# Substitutions in a minibinder for a Cohaesibacter histidine utilization repressor

The target is the histidine utilization repressor of Cohaesibacter, a GntR family transcriptional regulator.

Target sequence: MRVESARVAIVSGGGCVGSVPKSGYLAIKGYISTMIRSKEWPPGHLLPTETELAAQFDCARATVNRALGELAEEQIIDRRRKAGSRVRDGRERMANLKIQFPCREIEAMGKDHRYVSLKREMCALPMLLQNIGETRLEDQCLRTEGVHYASETPFQFERSWFRRNAFPELFQEGGKVKAPCITLLEKNPFYHGSLCVSASKANHIEARHLGIKVGEPLINKEYILTDGLEGTPVAVMQIRYKPDYSISCIF

Starting binder sequence: MTLEELAKKFGLTEEEFVEQQNTGTLSASDFPKEQQEEIKKGAKELSEDKDAPEYYKMMAKSLL

The predicted pose of the binder on its target:
């Protein structure tokens, strides 16, 4: 089994947990999302029935129905009465996304890019990067945390995960630690993947490193990079922007 | 080792644990080194449990 690259952002809601429905609807949502993102269930794929999922997770059909309902509301699957659920096919309207990495974004503002590394460590592959059935996950991922400065001002707080076999260049030692985006752009000027833009409130760590108050609104970007256009996920970059950030375009 | 027991090592309910794992925000490395070994031991036990759902084993493996 493999973790599929998803072109659709996954948004979690509240959940239900108990000993009888040990899995809860959040676990079912997570499972289905993983199968879709890993391409194990390609667009148009028929999902297991509600009865089959309930048996698989040892839970009530109502719990499964809730999970499927939320995925349908999020436009991840298409539910049809009596015809089951299928992975939603968004490909007919999709275009390649160009990723504007932190260093490029800051330079485009006419500012000097500087990066301060806060954490750099080997870890196991996170959920988003696992293939189902993969047996060795330890030390297969580089986790980084750092702050990107636009000249003298902290601008982006980044938490990222990079699959070792896809980005060996990030695992090399020597010299000052560079922002991952610099190393990635030296290797390849273009990457495939998905982008989710969302909002959140700054937690204590984000607030400290961005020089803002806890609870201030943040724009978030989450990039999931894939190994080619239809490949599996190989990196996740989660970026929190200082509150005065905005997205604009000319059309 | 159950998912609930693993979640308790993080001070979380099972639901909170699954929610945080779904978003990719939970890591053993955010805890003191001595706690990390306990978390990894529990995660290894769950990841090797043949009766556990595959998704639970994936979540446990992410903590190794």
């Amino acid at each position: 089994m493999r973790v599929e690259s998803a072109r659709v952002a996954i948004v979690s809601g509240g959940g239900c947990v108990g000993s009888v429905p040990k899995s809860g609807y959040l676990a079912i949502k997570g499972y289905i999302s993983t199968m879709i993102r890993s391409k194990e269930w390609p667009p148009g794929h028929l999902l297991p029935t509600e009865t089959e999922l309930a048996a698989q997770f040892d839970c009530a059909r109502a719990t499964v129905n809730r999970a499927l309902g939320e995925l349908a509301e999020e436009q991840i699957i298409d539910r049809r009465r009596k015809a089951g659920s299928r992975v939603r096919d968004g490909r007919e309207r999709m275009a390649n996304l160009k990723i504007q990495f932190p260093c490029r974004e800051i330079e485009a503002m006419g500012k000097d890019h500087r990066y301060v590394s806060l954490k750099r460590e080997m870890c196991a592959l996170p959920m988003l990067l696992q293939n189902i059935g993969e047996t060795r996950l330890e030390d297969q991922c580089l986790r980084t945390e750092g702050v990107h400065y636009a000249s003298e001002t902290p601008f982006q707080f980044e938490r990222s995960w990079f699959r070792r076999n896809a980005f060996p260049e990030l695992f090399q030692e020597g010299g000052k630690v560079k922002a991952p985006c610099i190393t990635l752009l030296e290797k390849n000027p273009f990457y495939h993947g998905s982008l989710c833009v969302s909002a959140s409130k700054a937690n204590h760590i984000e607030a400290r490193h961005l020089g803002i108050k806890v609870g201030e609104p943040l724009i978030n970007k989450e990039y999931i990079l894939t190994d080619g256009l239809e490949g599996t996920p190989v990196a996740v970059m989660q970026i929190r922007y200082k509150p005065d950030y905005s997205i604009s375009c000319i059309f | 080792m159950t998912l609930e027991e693993l979640a308790k090592k993080f001070g979380l309910t099972e639901e909170e644990f699954v929610e945080q794992q779904n978003t990719g925000t939970l890591s053993a490395s955010d805890f003191p080194k001595e706690q990390q070994e306990e978390i990894k031991k529990g995660a290894k036990e769950l990841s090797e449990d043949k009766d556990a759902p595959e998704y639970y084993k994936m979540m446990a493996k992410s903590l190794l």

All structures and outcomes here are computed predictions, untested by experiment.

## Design 1: alanine in place of Asn22

Problem: The template, meaning the best design so far, is the starting binder. Its Asn22, in helix 2, hydrogen-bonds to the backbone of target Leu26. Would you expect alanine here to destabilise the complex?

Solution: Yes, the complex is predicted to be destabilised, so the template stays. No reliable binding pose emerges. Alanine's side chain cannot hydrogen-bond, which probably removes an anchor.

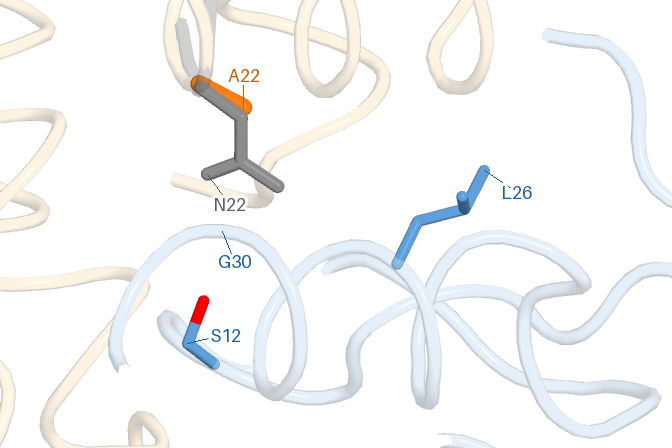
Alanine in place of Asn22, with the old side chain gray, the new one orange, and target Ser12, Leu26 and Gly30 blue. The close-ups each come from a single predicted structure, whose polar contacts are dashed; the text follows the consensus of the predictions, so the two can differ.

## Design 2: glycine in place of Ser29, phenylalanine in place of Tyr56 and Met59

Problem: Binder loop residue Ser29 hydrogen-bonds to target Glu121. In helix 4, Tyr56 rests on target Ala27 and Met59 on target Met127. Are these substitutions bad news for binding?

Solution: Yes, predicted binding suffers, and they are dropped. The binder's placement becomes uncertain. Glycine lacks serine's hydroxyl and may loosen the loop, but its effect cannot be separated from those of the phenylalanines.

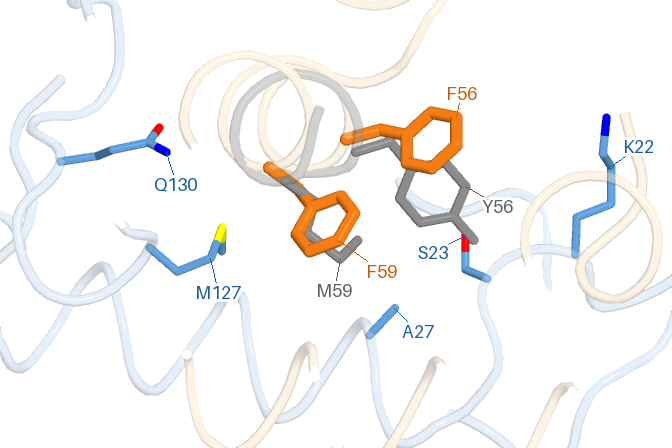
Phenylalanine in place of Tyr56 and Met59, laid onto the template's pose near target Ala27, Met127 and Gln130.

## Design 3: aspartate in place of Glu14, asparagine in place of Glu19, tyrosine in place of Leu64

Problem: In binder helix 2, Glu14 grazes target Ser23, and Glu19 grazes target Ser12 and Leu26. The binder's last residue, Leu64, lies against target Glu138. Suppose someone makes all three substitutions. Would that be an upgrade?

Solution: No, a predicted downgrade, and the template stands. The variant has no dependable pose, so its contacts cannot show which substitution is responsible.

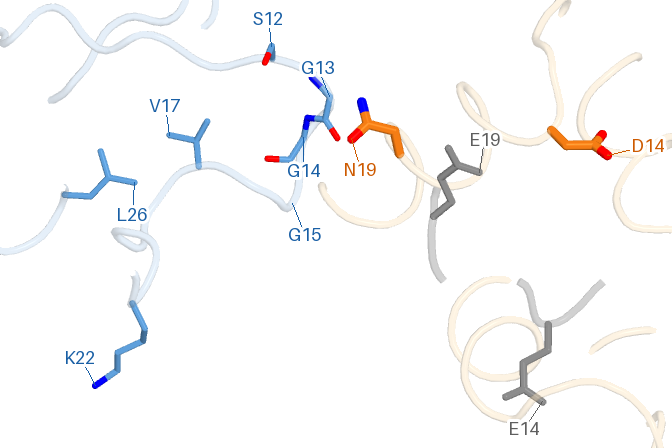
Asparagine in place of Glu19 and aspartate in place of Glu14, near target Ser12, Lys22 and Leu26.

## Design 4: tryptophan in place of Gln21

Problem: Gln21, in binder helix 2, only brushes target Met127. With tryptophan here, does the binder become less sticky toward the target?

Solution: Yes, it is predicted to be less sticky, and tryptophan is not kept. No clear docking arrangement is found. Although aromatic rings often suit methionine, this rigid side chain may be too bulky here.

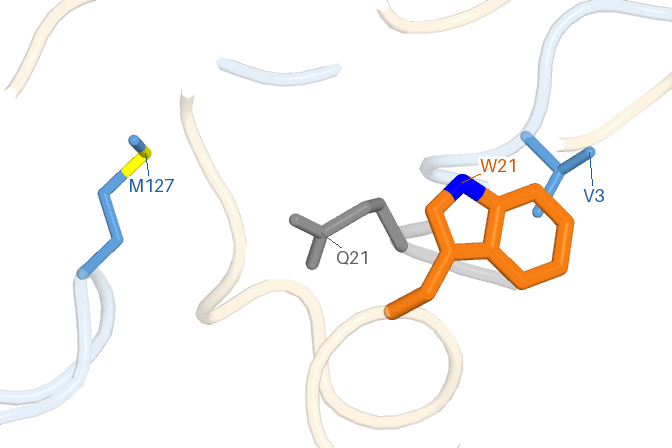
Tryptophan in place of Gln21, with target Val3 and Met127.

## Design 5: isoleucine in place of Tyr55

Problem: Tyr55, in binder helix 4, nestles against target Ala27, Gly30, Tyr31 and Met127. Would you expect isoleucine to destabilise the complex?

Solution: Yes, the modelled complex is less stable, so tyrosine stays. The pose is now uncertain. Target Gly30 has no side chain, leaving a shallow surface that a flat ring probably covers better than a short, branched group.

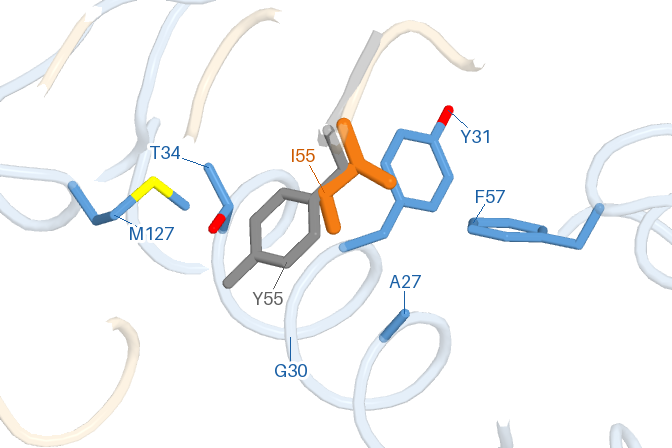
Isoleucine in place of Tyr55, laid onto the template's pose near target Ala27, Gly30, Tyr31 and Met127.

## Design 6: aspartate in place of Glu15, leucine in place of Val18, methionine in place of Gln21

Problem: Along binder helix 2, Glu15 touches target Leu26, Val18 touches target Leu26 and Ala27, and Gln21 skims target Met127. Is this trio bad news for binding?

Solution: No, good news: predicted binding rises greatly, and this becomes the template. The pose shifts. Asp15 meets target Lys22, Ser23 and Leu26 and hydrogen-bonds to the backbone of that serine. Leu18 covers target Ser23, Leu26 and Ala27, while Met21 settles on target Met127. Binder Tyr55 also gains packing and a hydrogen bond with target Thr34.

Aspartate often suits the exposed backbone at the start of a helix, where target Ser23 lies, and leucine reaches farther than valine. Both may improve the fit, but no single substitution can take the credit.

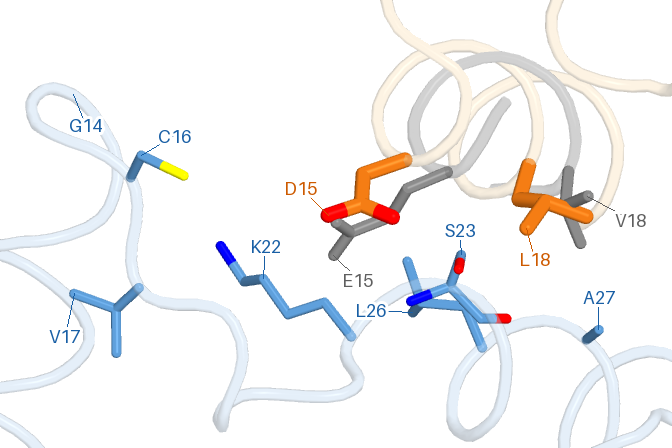
Aspartate in place of Glu15 and leucine in place of Val18, near target Lys22, Ser23, Leu26 and Ala27.

## Design 7: alanine in place of Phe10

Problem: Phe10, in binder helix 1, makes no lasting contact with the target. Suppose someone swaps in alanine. Would that be an upgrade for binding?

Solution: Yes, a large predicted upgrade, and Ala10 joins the template. It has no lasting target contact either, but the interface changes elsewhere. Binder Asn22 now touches target Gly30, the backbone of binder Thr23 hydrogen-bonds to target Arg37 instead of Gln238, and binder Gly24 gains a backbone-to-backbone hydrogen bond with target Met127. Binder Met21 loses its packing against that methionine, and binder Ser29 loses a hydrogen bond to target Arg143.

The effect appears indirect: removing the bulky ring may let the binder's helices and loop settle differently.

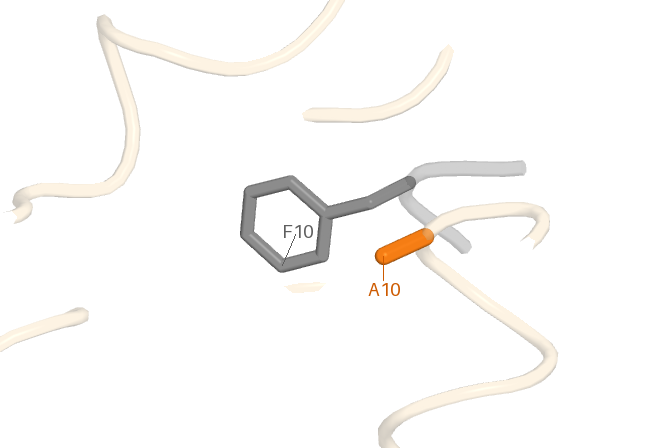
Alanine in place of Phe10, with no target residue close enough to draw.

## Design 8: aspartate in place of Ser29, leucine in place of Tyr55, tyrosine in place of Lys61

Problem: Binder Ser29 hydrogen-bonds to target Glu121, and binder Lys61 leans on target Leu137. Binder Tyr55 now contacts target Gly30, Tyr31, Thr34, Phe57 and Met127, hydrogen-bonding to the threonine and the glycine's backbone. Do these substitutions make the binder less sticky?

Solution: Yes, far less sticky in the prediction, and none is kept. No trustworthy pose remains. Leucine cannot make tyrosine's side-chain hydrogen bonds, and aspartate may repel target Glu121, though neither effect is isolated.

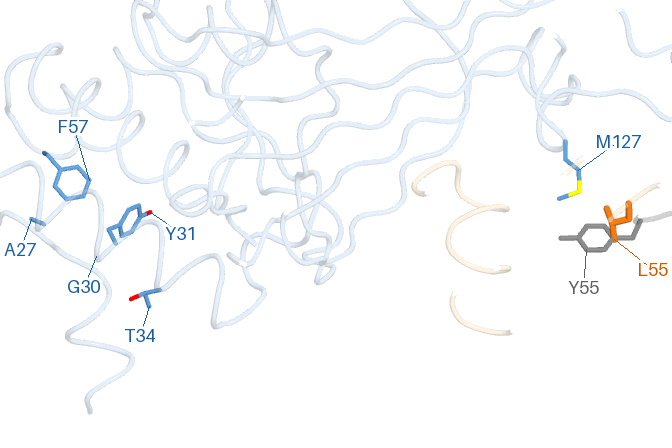
Leucine in place of Tyr55, near target Gly30, Tyr31, Thr34, Phe57 and Met127.

## Design 9: tyrosine in place of Asp30

Problem: Binder loop residue Asp30 forms a salt bridge with target Arg143. Would you expect tyrosine to destabilise the complex?

Solution: Yes, the complex is predicted to be greatly destabilised, so aspartate stays. Tyr30 finds no steady partner on the target, and binder Ser27 loses its hydrogen bond to target Arg143. The negative charge probably holds this stretch of loop against the arginine.

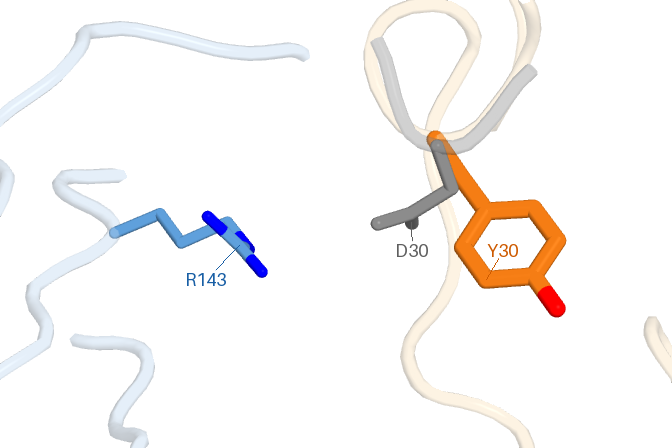
Tyrosine in place of Asp30, with target Arg143.

## Design 10: methionine in place of Lys61

Problem: Lys61, in binder helix 4, lies against target Leu137. Is methionine here bad news for binding?

Solution: No, it is neutral news: predicted binding is about the same, and the template keeps lysine. Met61 still touches target Leu137, and binder Thr25 gains a hydrogen bond to target Gln238. Lysine likely packs through its hydrocarbon stem, which methionine can mimic.

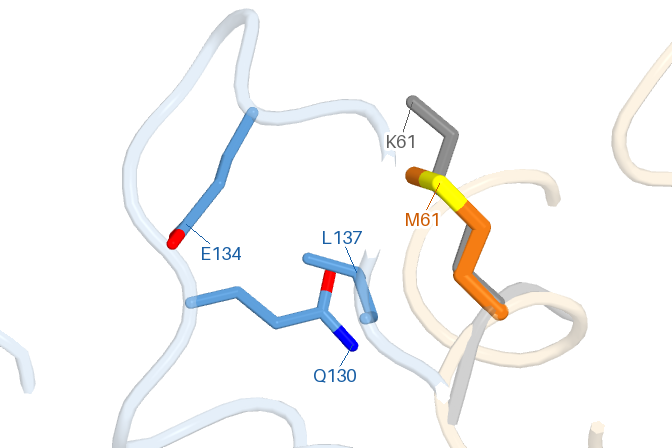
Methionine in place of Lys61, with target Gln130, Glu134 and Leu137.

## Design 11: isoleucine in place of Leu18

Problem: Leu18, in binder helix 2, covers target Ser23, Leu26 and Ala27. Suppose someone swaps in its isomer, isoleucine. Would that be an upgrade?

Solution: No, a computed downgrade, so leucine stays. Ile18 touches the same residues, but the pose shifts. Binder Glu19 loses its salt bridge to target Lys22, and binder Thr23 and Gly24 lose their backbone hydrogen bonds to target Arg37 and Met127. A new hydrogen bond from the binder's Thr25 backbone to target Arg159 and packing of binder Tyr55 on target Ala27 do not compensate. Branching closer to the backbone may change how the helix sits.

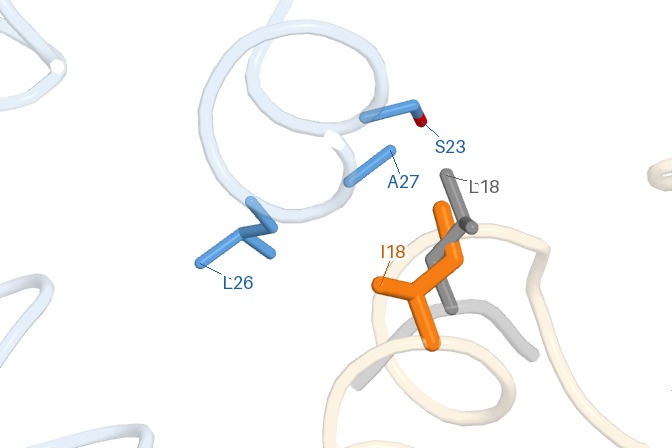
Isoleucine in place of Leu18, with target Ser23, Leu26 and Ala27.

## Design 12: tryptophan in place of Met21 and Ser29, valine in place of Tyr56

Problem: Binder Met21 grazes target Met127, binder Ser29 hydrogen-bonds to target Glu121, and binder Tyr56 rests on target Ala27 and Phe57. With these substitutions, does the binder become less sticky?

Solution: Yes, it is expected to be far less sticky, and the template is unchanged. The binder cannot be placed reliably. The tryptophans may crowd the interface and valine may leave a gap, but their shares are unknown.

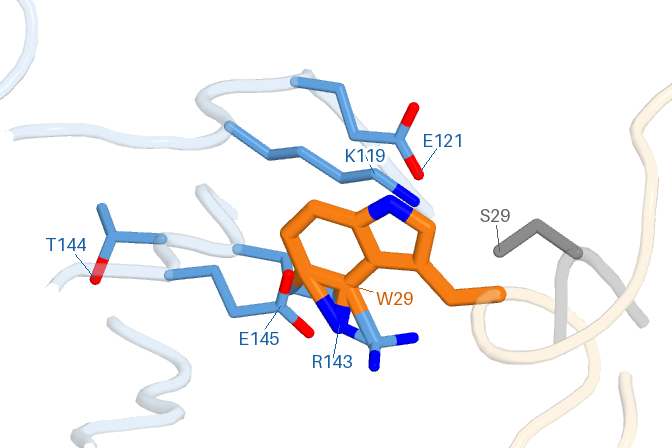
Tryptophan in place of Ser29, near target Lys119, Glu121 and Arg143.

## Design 13: glutamate in place of Leu18, asparagine in place of Leu26, tryptophan in place of Tyr55

Problem: Binder Leu18 covers target Ser23, Leu26 and Ala27. The binder's own Leu26, in the loop, skims target Pro126, and its Tyr55 packs and hydrogen-bonds around target Gly30 and Thr34. Would you expect these substitutions to destabilise the complex?

Solution: Yes, predicted stability falls sharply, and all are discarded. No convincing pose appears. Glutamate brings charge to a largely nonpolar patch, and tryptophan is bulkier than tyrosine and lacks its hydroxyl. Either could contribute, as could the loop substitution.

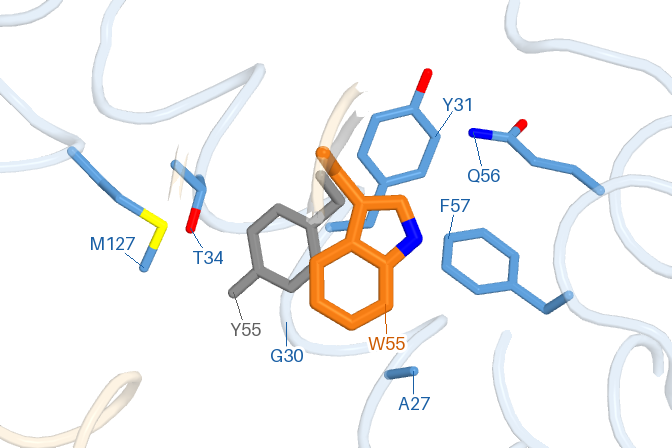
Tryptophan in place of Tyr55, laid onto the template's pose near target Gly30, Tyr31, Thr34 and Phe57.

## Design 14: tyrosine in place of Gly24, serine in place of Asp30, proline in place of Leu64

Problem: Binder loop residue Gly24 hydrogen-bonds backbone to backbone with target Met127 and Leu128. Binder Asp30 pairs with target Arg143, and binder Leu64 touches target Glu138. Is this combination bad news for binding?

Solution: Yes, predicted binding suffers heavily, and the template stands. The pose is unresolved. Serine cannot form the salt bridge, and tyrosine may block the close approach that glycine allows, but no one substitution can be blamed.

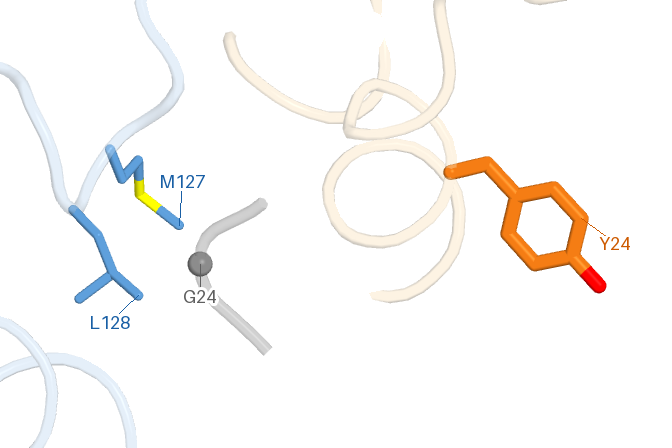
Tyrosine in place of Gly24, laid onto the template's pose with target Met127 and Leu128.

## Design 15: leucine in place of Met58

Problem: Met58, in binder helix 4, contacts target Met35 and Met127, and its backbone hydrogen-bonds to target Gln130. Suppose someone swaps in leucine. Would that be an upgrade?

Solution: No, a predicted downgrade, so methionine stays. Leu58 keeps the hydrogen bond and touches target Met127 and Gln130, while binder Ser27 gains contact with target Cys123. Contact with target Met35 disappears, suggesting that methionine's longer, flexible reach matters.

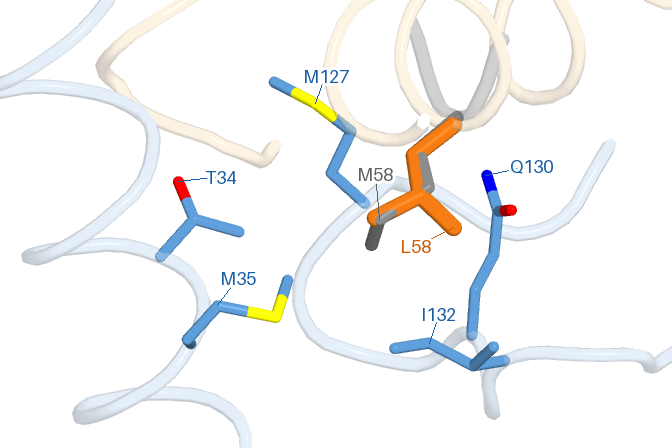
Leucine in place of Met58, near target Met35, Met127 and Gln130.

## Design 16: tyrosine in place of Leu18

Problem: Binder Leu18 sits against target Ser23, Leu26 and Ala27. With tyrosine here, does the binder become less sticky?

Solution: Yes, it is modelled as far less sticky, and leucine is retained. Tyr18 touches target Ser23 and Leu26, but in the shifted pose target Ala27 meets binder Tyr55 instead. Binder Asp15 and Glu19 lose their contacts with target Lys22, and Asp15 also loses its hydrogen bond to the backbone of target Ser23. The large ring probably displaces helix 2.

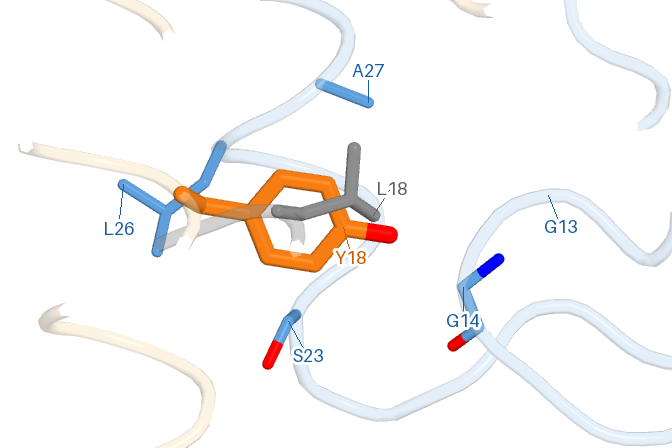
Tyrosine in place of Leu18, near target Ser23, Leu26 and Ala27.

## The overall best and what the predictions favor

Design 7 is the best, with a confidently modelled interface and far better predicted binding than the start. It carries alanine in place of Phe10, aspartate in place of Glu15, leucine in place of Val18 and methionine in place of Gln21.

Final binder sequence: MTLEELAKKAGLTEDEFLEQMNTGTLSASDFPKEQQEEIKKGAKELSEDKDAPEYYKMMAKSLL

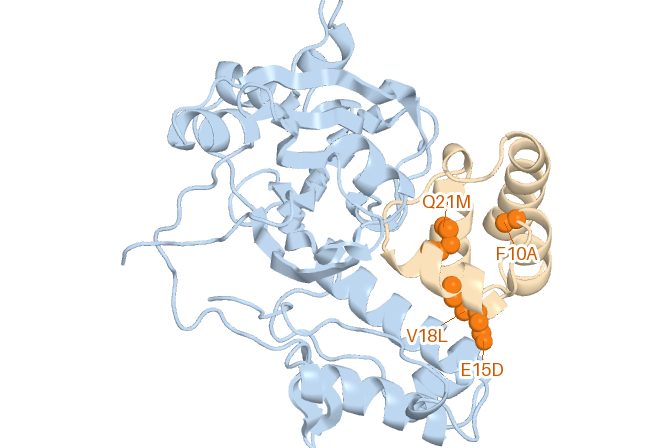
The final complex, with the target pale blue, the binder pale orange and the side chains that differ from the start as orange spheres.

In binder helix 2, the predictions favor leucine at position 18 against target Ser23, Leu26 and Ala27, over both isoleucine and tyrosine. Polar binder residues flank it: Asp15 and Asn22 hydrogen-bond to the target's backbone, and Glu19 pairs with target Lys22. Away from the interface, alanine is favored over phenylalanine at binder position 10.

In the binder's loop, they favor a negative charge at position 30 for target Arg143. Small residues, Gly24, Ser27 and Ser29, supply hydrogen bonds, though none is tested alone.

In binder helix 4, they favor tyrosine's ring and hydroxyl at position 55, against target Gly30 and Thr34, and methionine at position 58, spanning target Met35 and Met127. Binder position 61 accepts lysine or methionine.

The predictions argue against tryptophan at binder position 21, trimming Asn22 or Tyr55, giving up the Asp30 salt bridge, and any substitution that keeps its local contacts while pulling the rest of the interface out of line.